A binder at this site has to cover small nonpolar patches, rich in proline and valine, while accommodating the charged side chains beside them. The target was a MarR family winged helix-turn-helix transcriptional regulator from Pseudomonadota, and the binder was a nanobody. All structures and outcomes here were computed rather than measured, so real binding may differ.

Target sequence: MAEHIADPEADRTLTLAGDLRVALGAVIRRLRDQANPGDLTWSQKSVLSRIEREGPATISALARAEGVRPQSMGATVSGLETAGWLHGAPDPNDGRQTVLSLTPACVDMIRA

Starting nanobody: EVQLVESGGGLVQAGGSLRLSCVASGITSLSNENAWYRQPPGNERDWVATIYRDNTYYADSVKGRFTVSRDNAKNTLYLQMNSLEPEDTATYYCWDSRYSIWGQGTLVTVSS

Backbone model:
């Protein structure tokens, strides 16, 4: 947490660290309030934020954590993968499951 | 200044092996998440493998043939590539999630 540093240029994009958790929450709420066609949905932003904090996760784990059905989480993740924000790989412990990780493009977007 | 430098690329015949290294400088340790990507000639950069803490994840195209590892004492990320195929020809890049930085790449050419 403390090793995650916020950038003081905060006038246009997302920021990082313990202040980051607060700032990300505030930014996510603001983007949700100003959402336009083509913007990330609140559910998509929540998923990205969780993976950033907690690391790669399966669809079932994400669904449980976000309080939605696995089918709904599958749809959310599919949109994020298509947009280039997530990529999936077989779970090393259960190859039938997919584990989702942030792409470098997504990490760049979150830091900006 | 934080930098990543890849090495170990070269020309190899199909079926051969190479071990890529990525040395990080300007930091005391690699982040929790490091990855290898590759860019085939004329194509987009594709995800290859990720290491997150003690877990490893692989793209379907390389699973069983490639192994990602790291040595935190040496700030070095590795990619062991076995059973190389012509389709593995690409410039390989390492990535560190904490700093969201890329190395300059090392070219791997696999001839038939």
């Amino acid at each position: 947490m403390a090793e995650h540093i916020a950038d003081p240029e905060a006038d246009r994009t997302l920021t990082l660290a313990g202040d980051l958790r607060v700032a990300l929450g505030a930014v996510i709420r603001r983007l949700r309030d100003q959402a336009n066609p083509g913007d990330l949905t609140w559910s998509q932003k929540s998923v990205l934020s969780r993976i950033e904090r907690e690391g790669p996760a399966t669809i079932s784990a994400l669904a449980r954590a976000e309080g939605v059905r696995p089918q709904s989480m599958g749809a959310t993740v599919s949109g994020l993968e298509t947009a280039g924000w997530l990529h999936g790989a077989p779970d090393p412990n259960d190859g039938r499951q997919t584990v989702l990780s942030l792409t470098p493009a997504c990490v760049d977007m979150i830091r900006a | 200044e934080v930098q990543l430098v890849e090495s170990g690329g070269g020309l190899v015949q199909a079926g051969g092996s190479l071990r890529l290294s990525c040395v990080a400088s300007g930091i005391t340790s690699l982040s929790n998440e490091n990855a290898w990507y590759r860019q085939p000639p004329g194509n987009e950069r594709d995800w290859v493998a990720t290491i997150y803490r003690d877990n490893t994840y692989y793209a379907d195209s390389v699973k069983g043939r490639f192994t990602v590892s790291r040595d935190n004492a040496k700030n070095t990320l590795y990619l062991q590539m076995n059973s190389l195929e012509p389709e593995d020809t690409a410039t390989y890049y390492c990535w560190d999630s904490r700093y969201s930085i890329w190395g300059q790449g090392t070219l791997v050419t696999v001839s038939s």

Numbering runs sequentially along each chain, without an antibody scheme. Initially, the nanobody's framework residues Y37 and W102 lay against target P104, and its W47 against target H87 and A89. CDR2 covered the surface around target P56 and P92, while CDR3 met the helix spanning target P104 to R111.

## Candidate 1

S97→D with R98→Y, both in CDR3, came out far behind the starting design in the prediction. Both original residues had hydrogen-bonded through their backbones to target R111, and the variant could not be placed reliably. The shift toward negative charge may have been unfavorable near target D108, though neither substitution was tested alone.

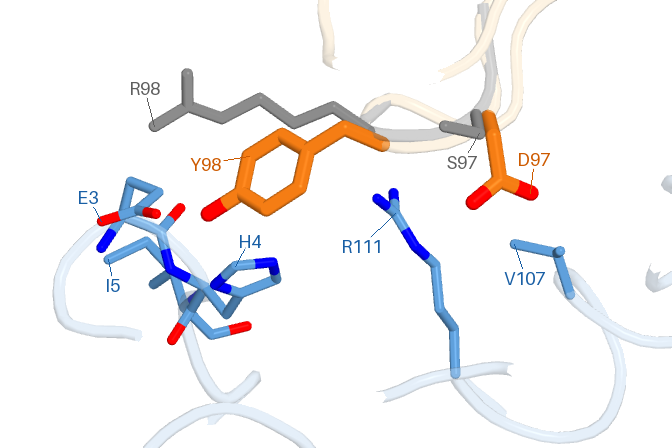
S97→D and R98→Y are overlaid on the earlier pose near target V107 and R111, with old side chains gray, new ones orange and target residues blue. Throughout, dashed lines are the polar contacts of just the one model drawn; the text counts only contacts that most of the models share.

## Candidate 2

Pairing Y52→F in CDR2 with R98→K left predicted affinity about the same. Phenylalanine kept the ring's contacts with target G55 and P56 and added E54, suggesting that the hydroxyl was dispensable here. Lysine preserved the positive charge, but the backbone bond to target R111 faded to a slight touch.

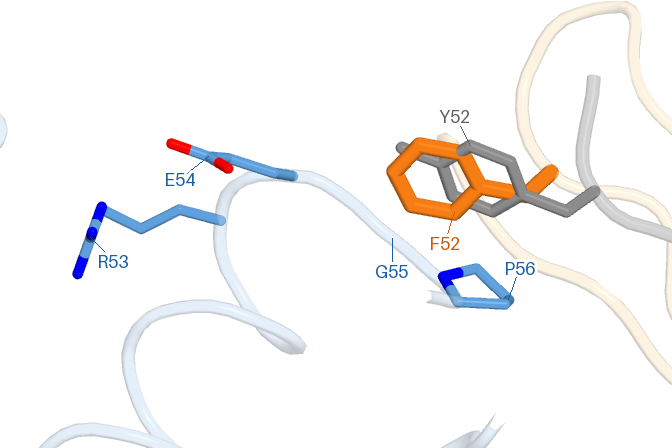
Y52→F is shown beside target E54, G55 and P56.

## Candidate 3

Y57→P and R98→G together were expected to reduce affinity greatly. The CDR2 tyrosine had rested on target P56, P92 and V99, and the arginine's backbone had bonded to target R111. No dependable complex emerged, perhaps because proline restricts a backbone and glycine loosens it.

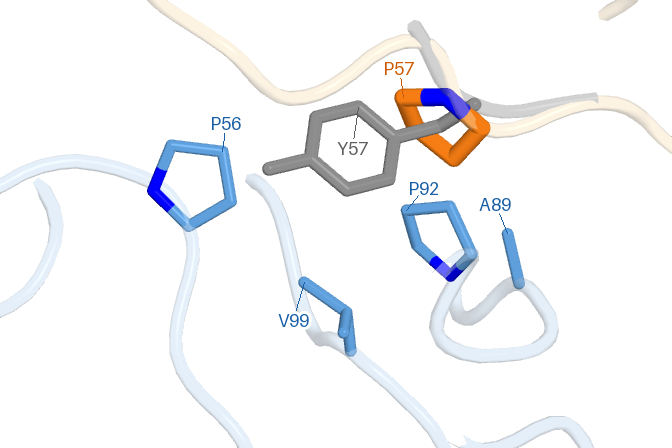
Y57→P is laid onto the earlier pose near target P56, P92 and V99.

## Candidate 4

The single substitution W95→V was far inferior by the score. This CDR3 tryptophan had covered target P104 and V107, and without it the binding arrangement became uncertain. Valine is also hydrophobic, so the loss probably reflected its much smaller reach and surface.

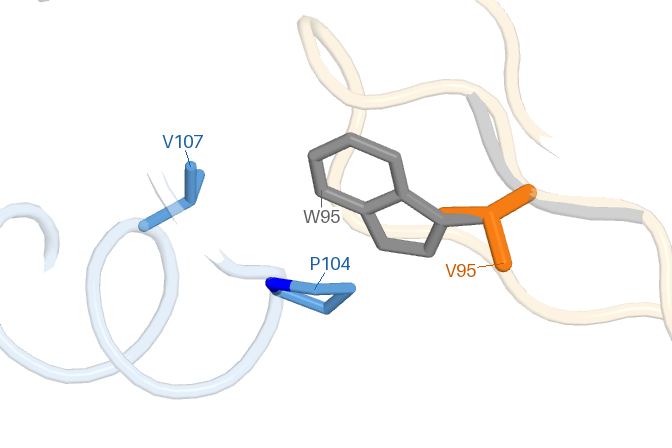
W95→V is superimposed on the earlier pose beside target P104 and V107.

## Candidate 5

With R98→I and Y99→F, the nanobody fell far behind in the prediction. Its R98 had made a backbone bond to target R111, which Y99 only grazed. The pair removed a charge and a hydroxyl from CDR3, but no trustworthy pose remained to show which mattered.

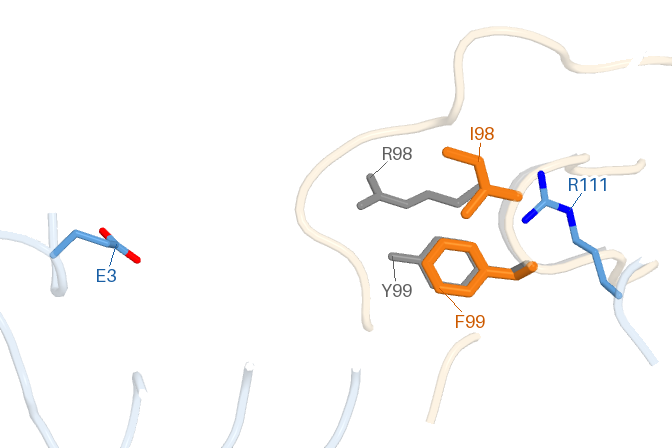
R98→I and Y99→F appear with target E3 and R111.

## Candidate 6

R98→Q plus S100→I was expected to reduce affinity sharply. The original residues had hydrogen-bonded to target R111 and D108, respectively, whereas the variant had no clear placement. Isoleucine cannot offer a carboxylate the hydroxyl that serine does, although losing the charge at binder position 98 could also explain the result.

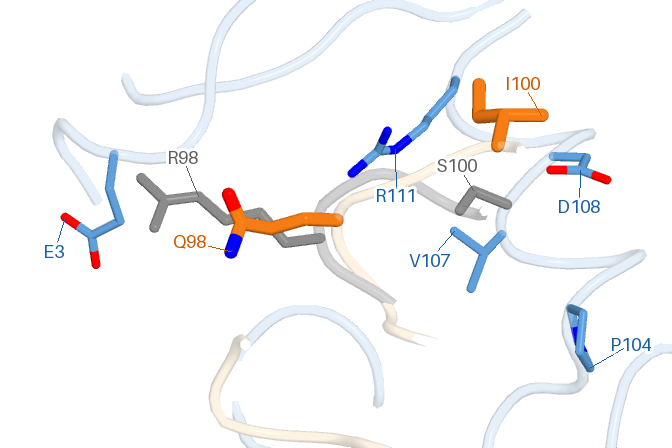
R98→Q and S100→I are overlaid on the earlier pose near target V107, D108 and R111.

## Candidate 7

T50→Q and Y57→L, both in CDR2, came out ahead in the prediction. Threonine had scarcely reached target H87, while the longer glutamine hydrogen-bonded to target S101. Leucine gave up tyrosine's contact with target P56 but kept P92 and V99, suitable partners for a nonpolar side chain. The new bond was a plausible source of the gain, and both substitutions were carried forward in the best design so far.

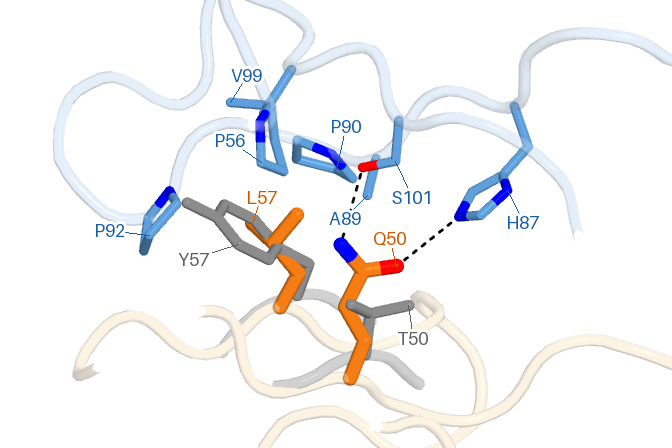
T50→Q and Y57→L are shown with target H87, P92, V99 and S101.

## Candidate 8

Adding S97→T and S100→V gave a candidate far inferior by the score to the best design so far. The serines had supplied a backbone bond to target R111 and a hydrogen bond to target D108. Two β-branched residues may have distorted CDR3, but the modelled complex was too uncertain to confirm this.

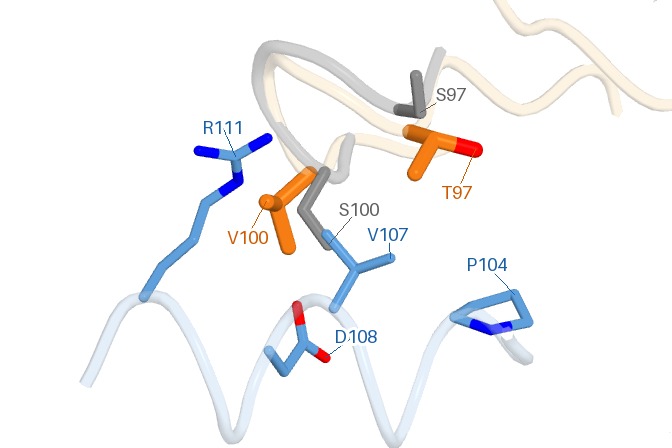
S97→T and S100→V are laid onto the earlier pose beside target V107, D108 and R111.

## Candidate 9

The combination of Y52→H and S100→G finished roughly level in the prediction and was not kept. Histidine still lay on target G55 and P56, though no longer on E54. Glycine lost the hydrogen bond to target D108, while binder Y99 gained a backbone bond to target R111, possibly in compensation.

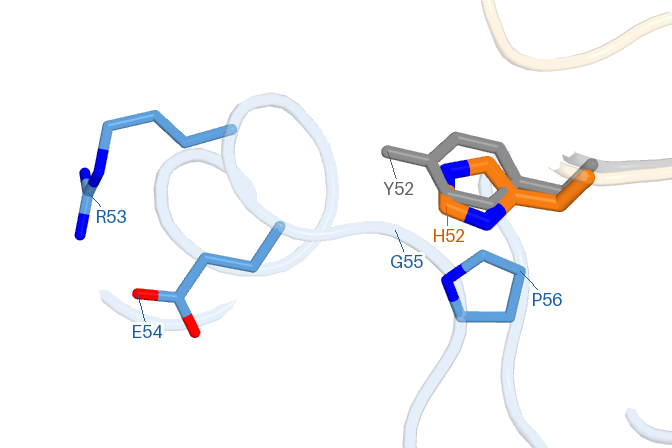
Y52→H appears next to target E54, G55 and P56.

## Candidate 10

Y58→T with W95→R was expected to reduce affinity severely. Binder Y58 had only brushed target A89 and P90, whereas W95 had sat on P104 and V107. The variant found no convincing pose. Given candidate 4, replacing the broad indole with a flexible, charged chain was the likelier cause.

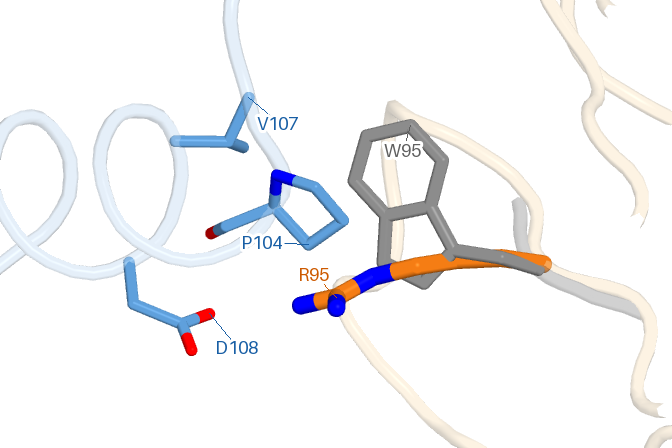
W95→R is superimposed on the earlier pose near target P104, V107 and D108.

## Candidate 11

D54→T and the reversion L57→Y made little difference by the score, and neither was retained. Binder position 54 had no persistent target contact before or after, while tyrosine regained target P56 alongside P92 and V99. This hinted that Q50 mattered more than L57 in candidate 7, although it was never isolated.

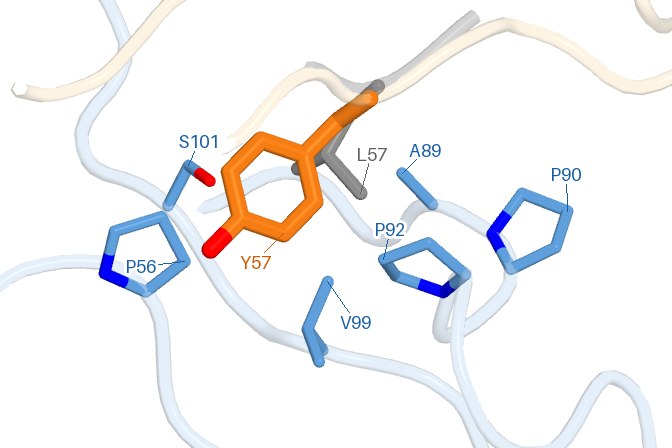
L57→Y is shown with target P56, P92 and V99.

## Candidate 12

T56→I together with S97→G came out far behind in the prediction. Binder T56 had been marginally in contact with target P92, and the S97 backbone had bonded to target R111. Glycine may have made CDR3 too flexible, but there was no reliable arrangement from which to read new contacts.

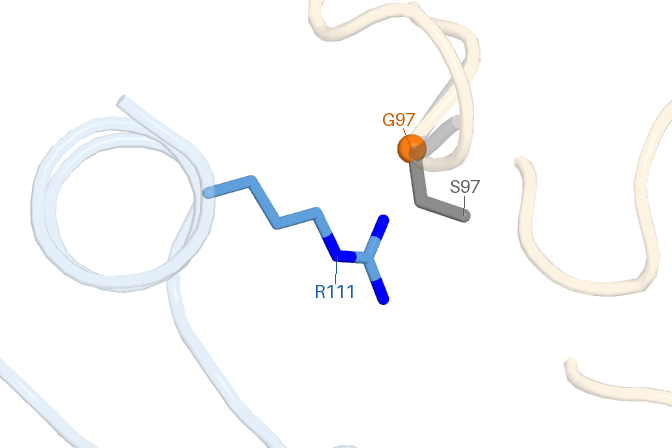
S97→G is drawn beside target R111.

## Candidate 13

The aromatic pair R98→Y and S100→F proved far inferior by the score. Where the old residues had hydrogen-bonded to target R111 and D108, no interface could be assigned with confidence. Crowding near the target helix and loss of the positive charge were both possible reasons.

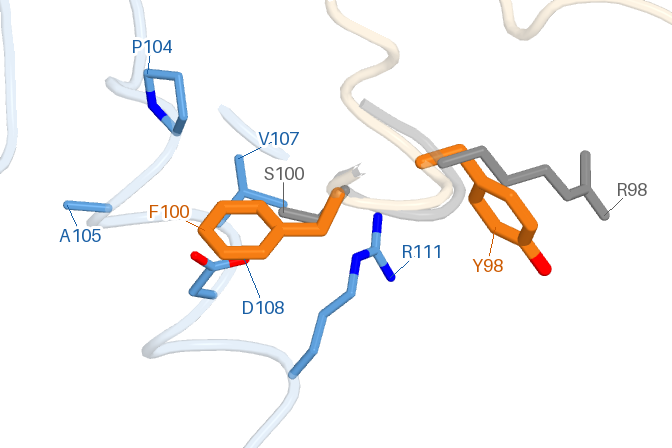
R98→Y and S100→F are overlaid on the earlier pose near target P104, D108 and R111.

## Candidate 14

E33→Y, alone in CDR1, was expected to enhance affinity and was carried forward. Glutamate had made no lasting target contact, whereas tyrosine lay against target L102 and hydrogen-bonded to its backbone. The gain belonged to this substitution, probably because a ring with a polar tip suited that surface, though removing a negative charge may also have helped.

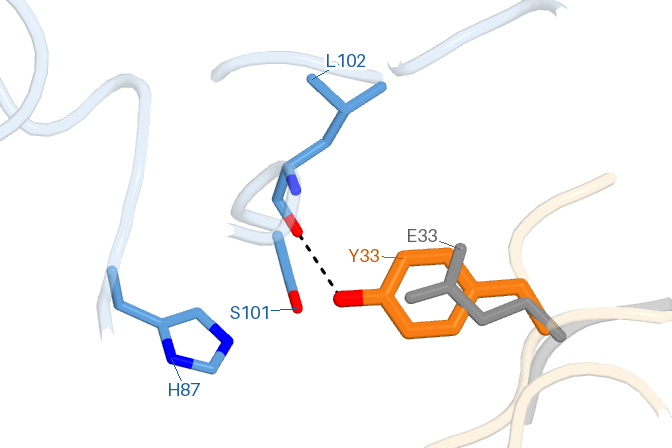
E33→Y appears with target H87, S101 and L102.

## Candidate 15

Y52→K and Y99→D put the nanobody far behind the best design so far in the prediction. Its Y52 had covered target G55 and P56, and Y99 had lightly touched R111. The variant's placement was doubtful. Lysine lacks the flat face shared by the residues tolerated at position 52, and aspartate added negative charge to CDR3, so either could have contributed.

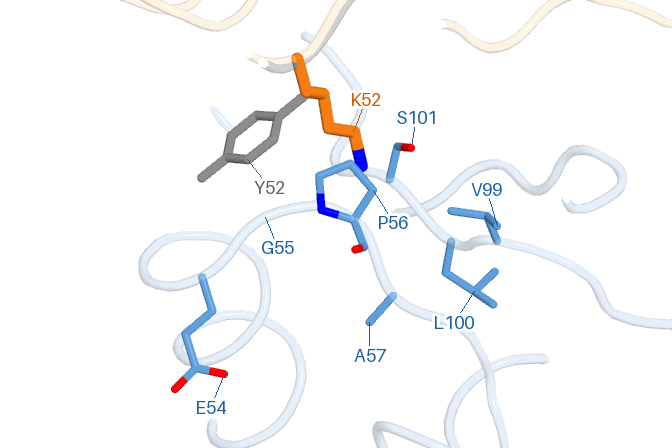
Y52→K is laid onto the earlier pose near target E54, G55 and P56.

## Candidate 16

On its own, Y52→F left expected affinity essentially unchanged and was not adopted. As in candidate 2, the ring stayed on target G55 and P56 and also reached E54. The hydroxyl therefore seemed to contribute little in this background.

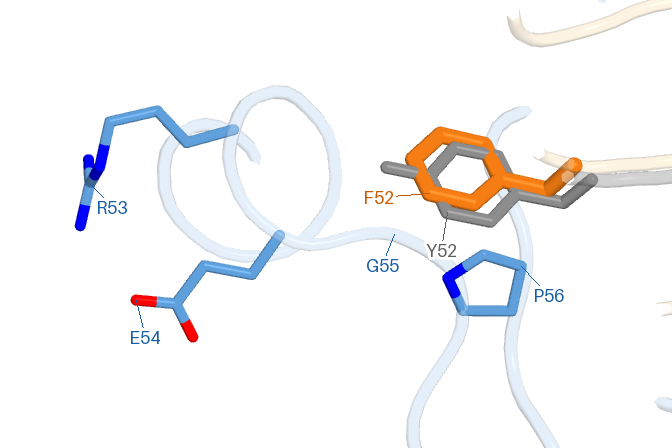
Y52→F is drawn against target E54, G55 and P56.

## Candidate 17

S97→F combined with R98→K was superior by the score, and both were kept. Serine had by now only skimmed target V107, whereas phenylalanine pressed against target E52 and V107 and made a backbone bond to R111. Lysine retained the backbone bond that arginine had made to that same residue.

Elsewhere, binder Y33 lost its bond to the target L102 backbone and gained contact with P56, while binder Y52 bonded to the backbone of target E54. The phenyl ring may have filled space that serine left open, but neither substitution could be credited alone.

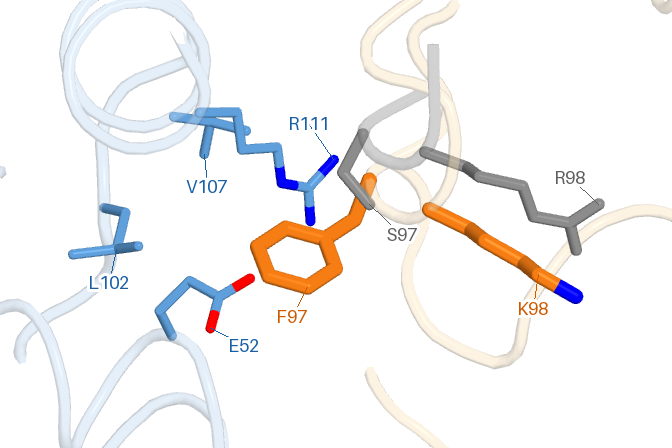
S97→F and R98→K are shown with target E52, L102, V107 and R111.

## The resulting design

Candidate 17 was the best overall and came out far ahead of the start in the prediction. It carried E33→Y, T50→Q, Y57→L, S97→F and R98→K, and its interface was modelled with confidence.

Final nanobody: EVQLVESGGGLVQAGGSLRLSCVASGITSLSNYNAWYRQPPGNERDWVAQIYRDNTLYADSVKGRFTVSRDNAKNTLYLQMNSLEPEDTATYYCWDFKYSIWGQGTLVTVSS

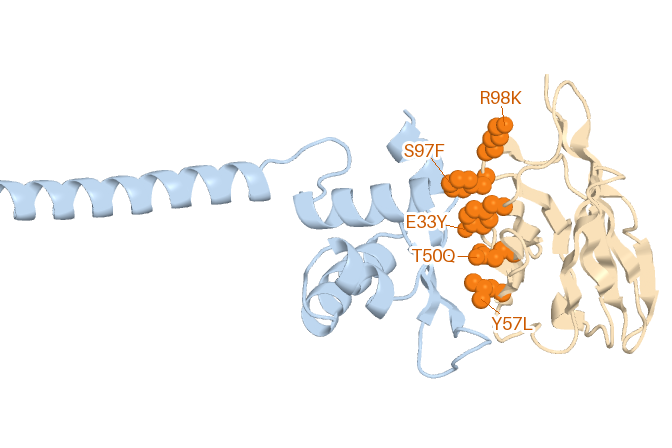
The whole final complex shows the target in pale blue and the binder in pale orange, with side chains that differ from the start as orange spheres.

The predictions favored aromatic cover over the target's P104 and V107, supplied by binder Y37, W95, F97 and W102, with the clearest evidence for W95. Binder W47, never varied, covered target H87 and A89. Around target P56, they favored tyrosine at binder position 33 and a ring at 52, where phenylalanine and histidine were also tolerated. Glutamine at binder position 50 reached target S101, and either leucine or tyrosine at 57 served against target P92 and V99.

In CDR3, the predictions favored backbone bonding to target R111, arginine or lysine at binder position 98, and a small residue at 100 near target D108. They argued most directly against shrinking binder W95. On the weaker evidence of paired substitutions, they also disfavored lysine at 52, proline at 57, arginine at 95, aspartate, threonine or glycine at 97, an uncharged residue at 98, aspartate at 99, and larger hydrophobic side chains at 100.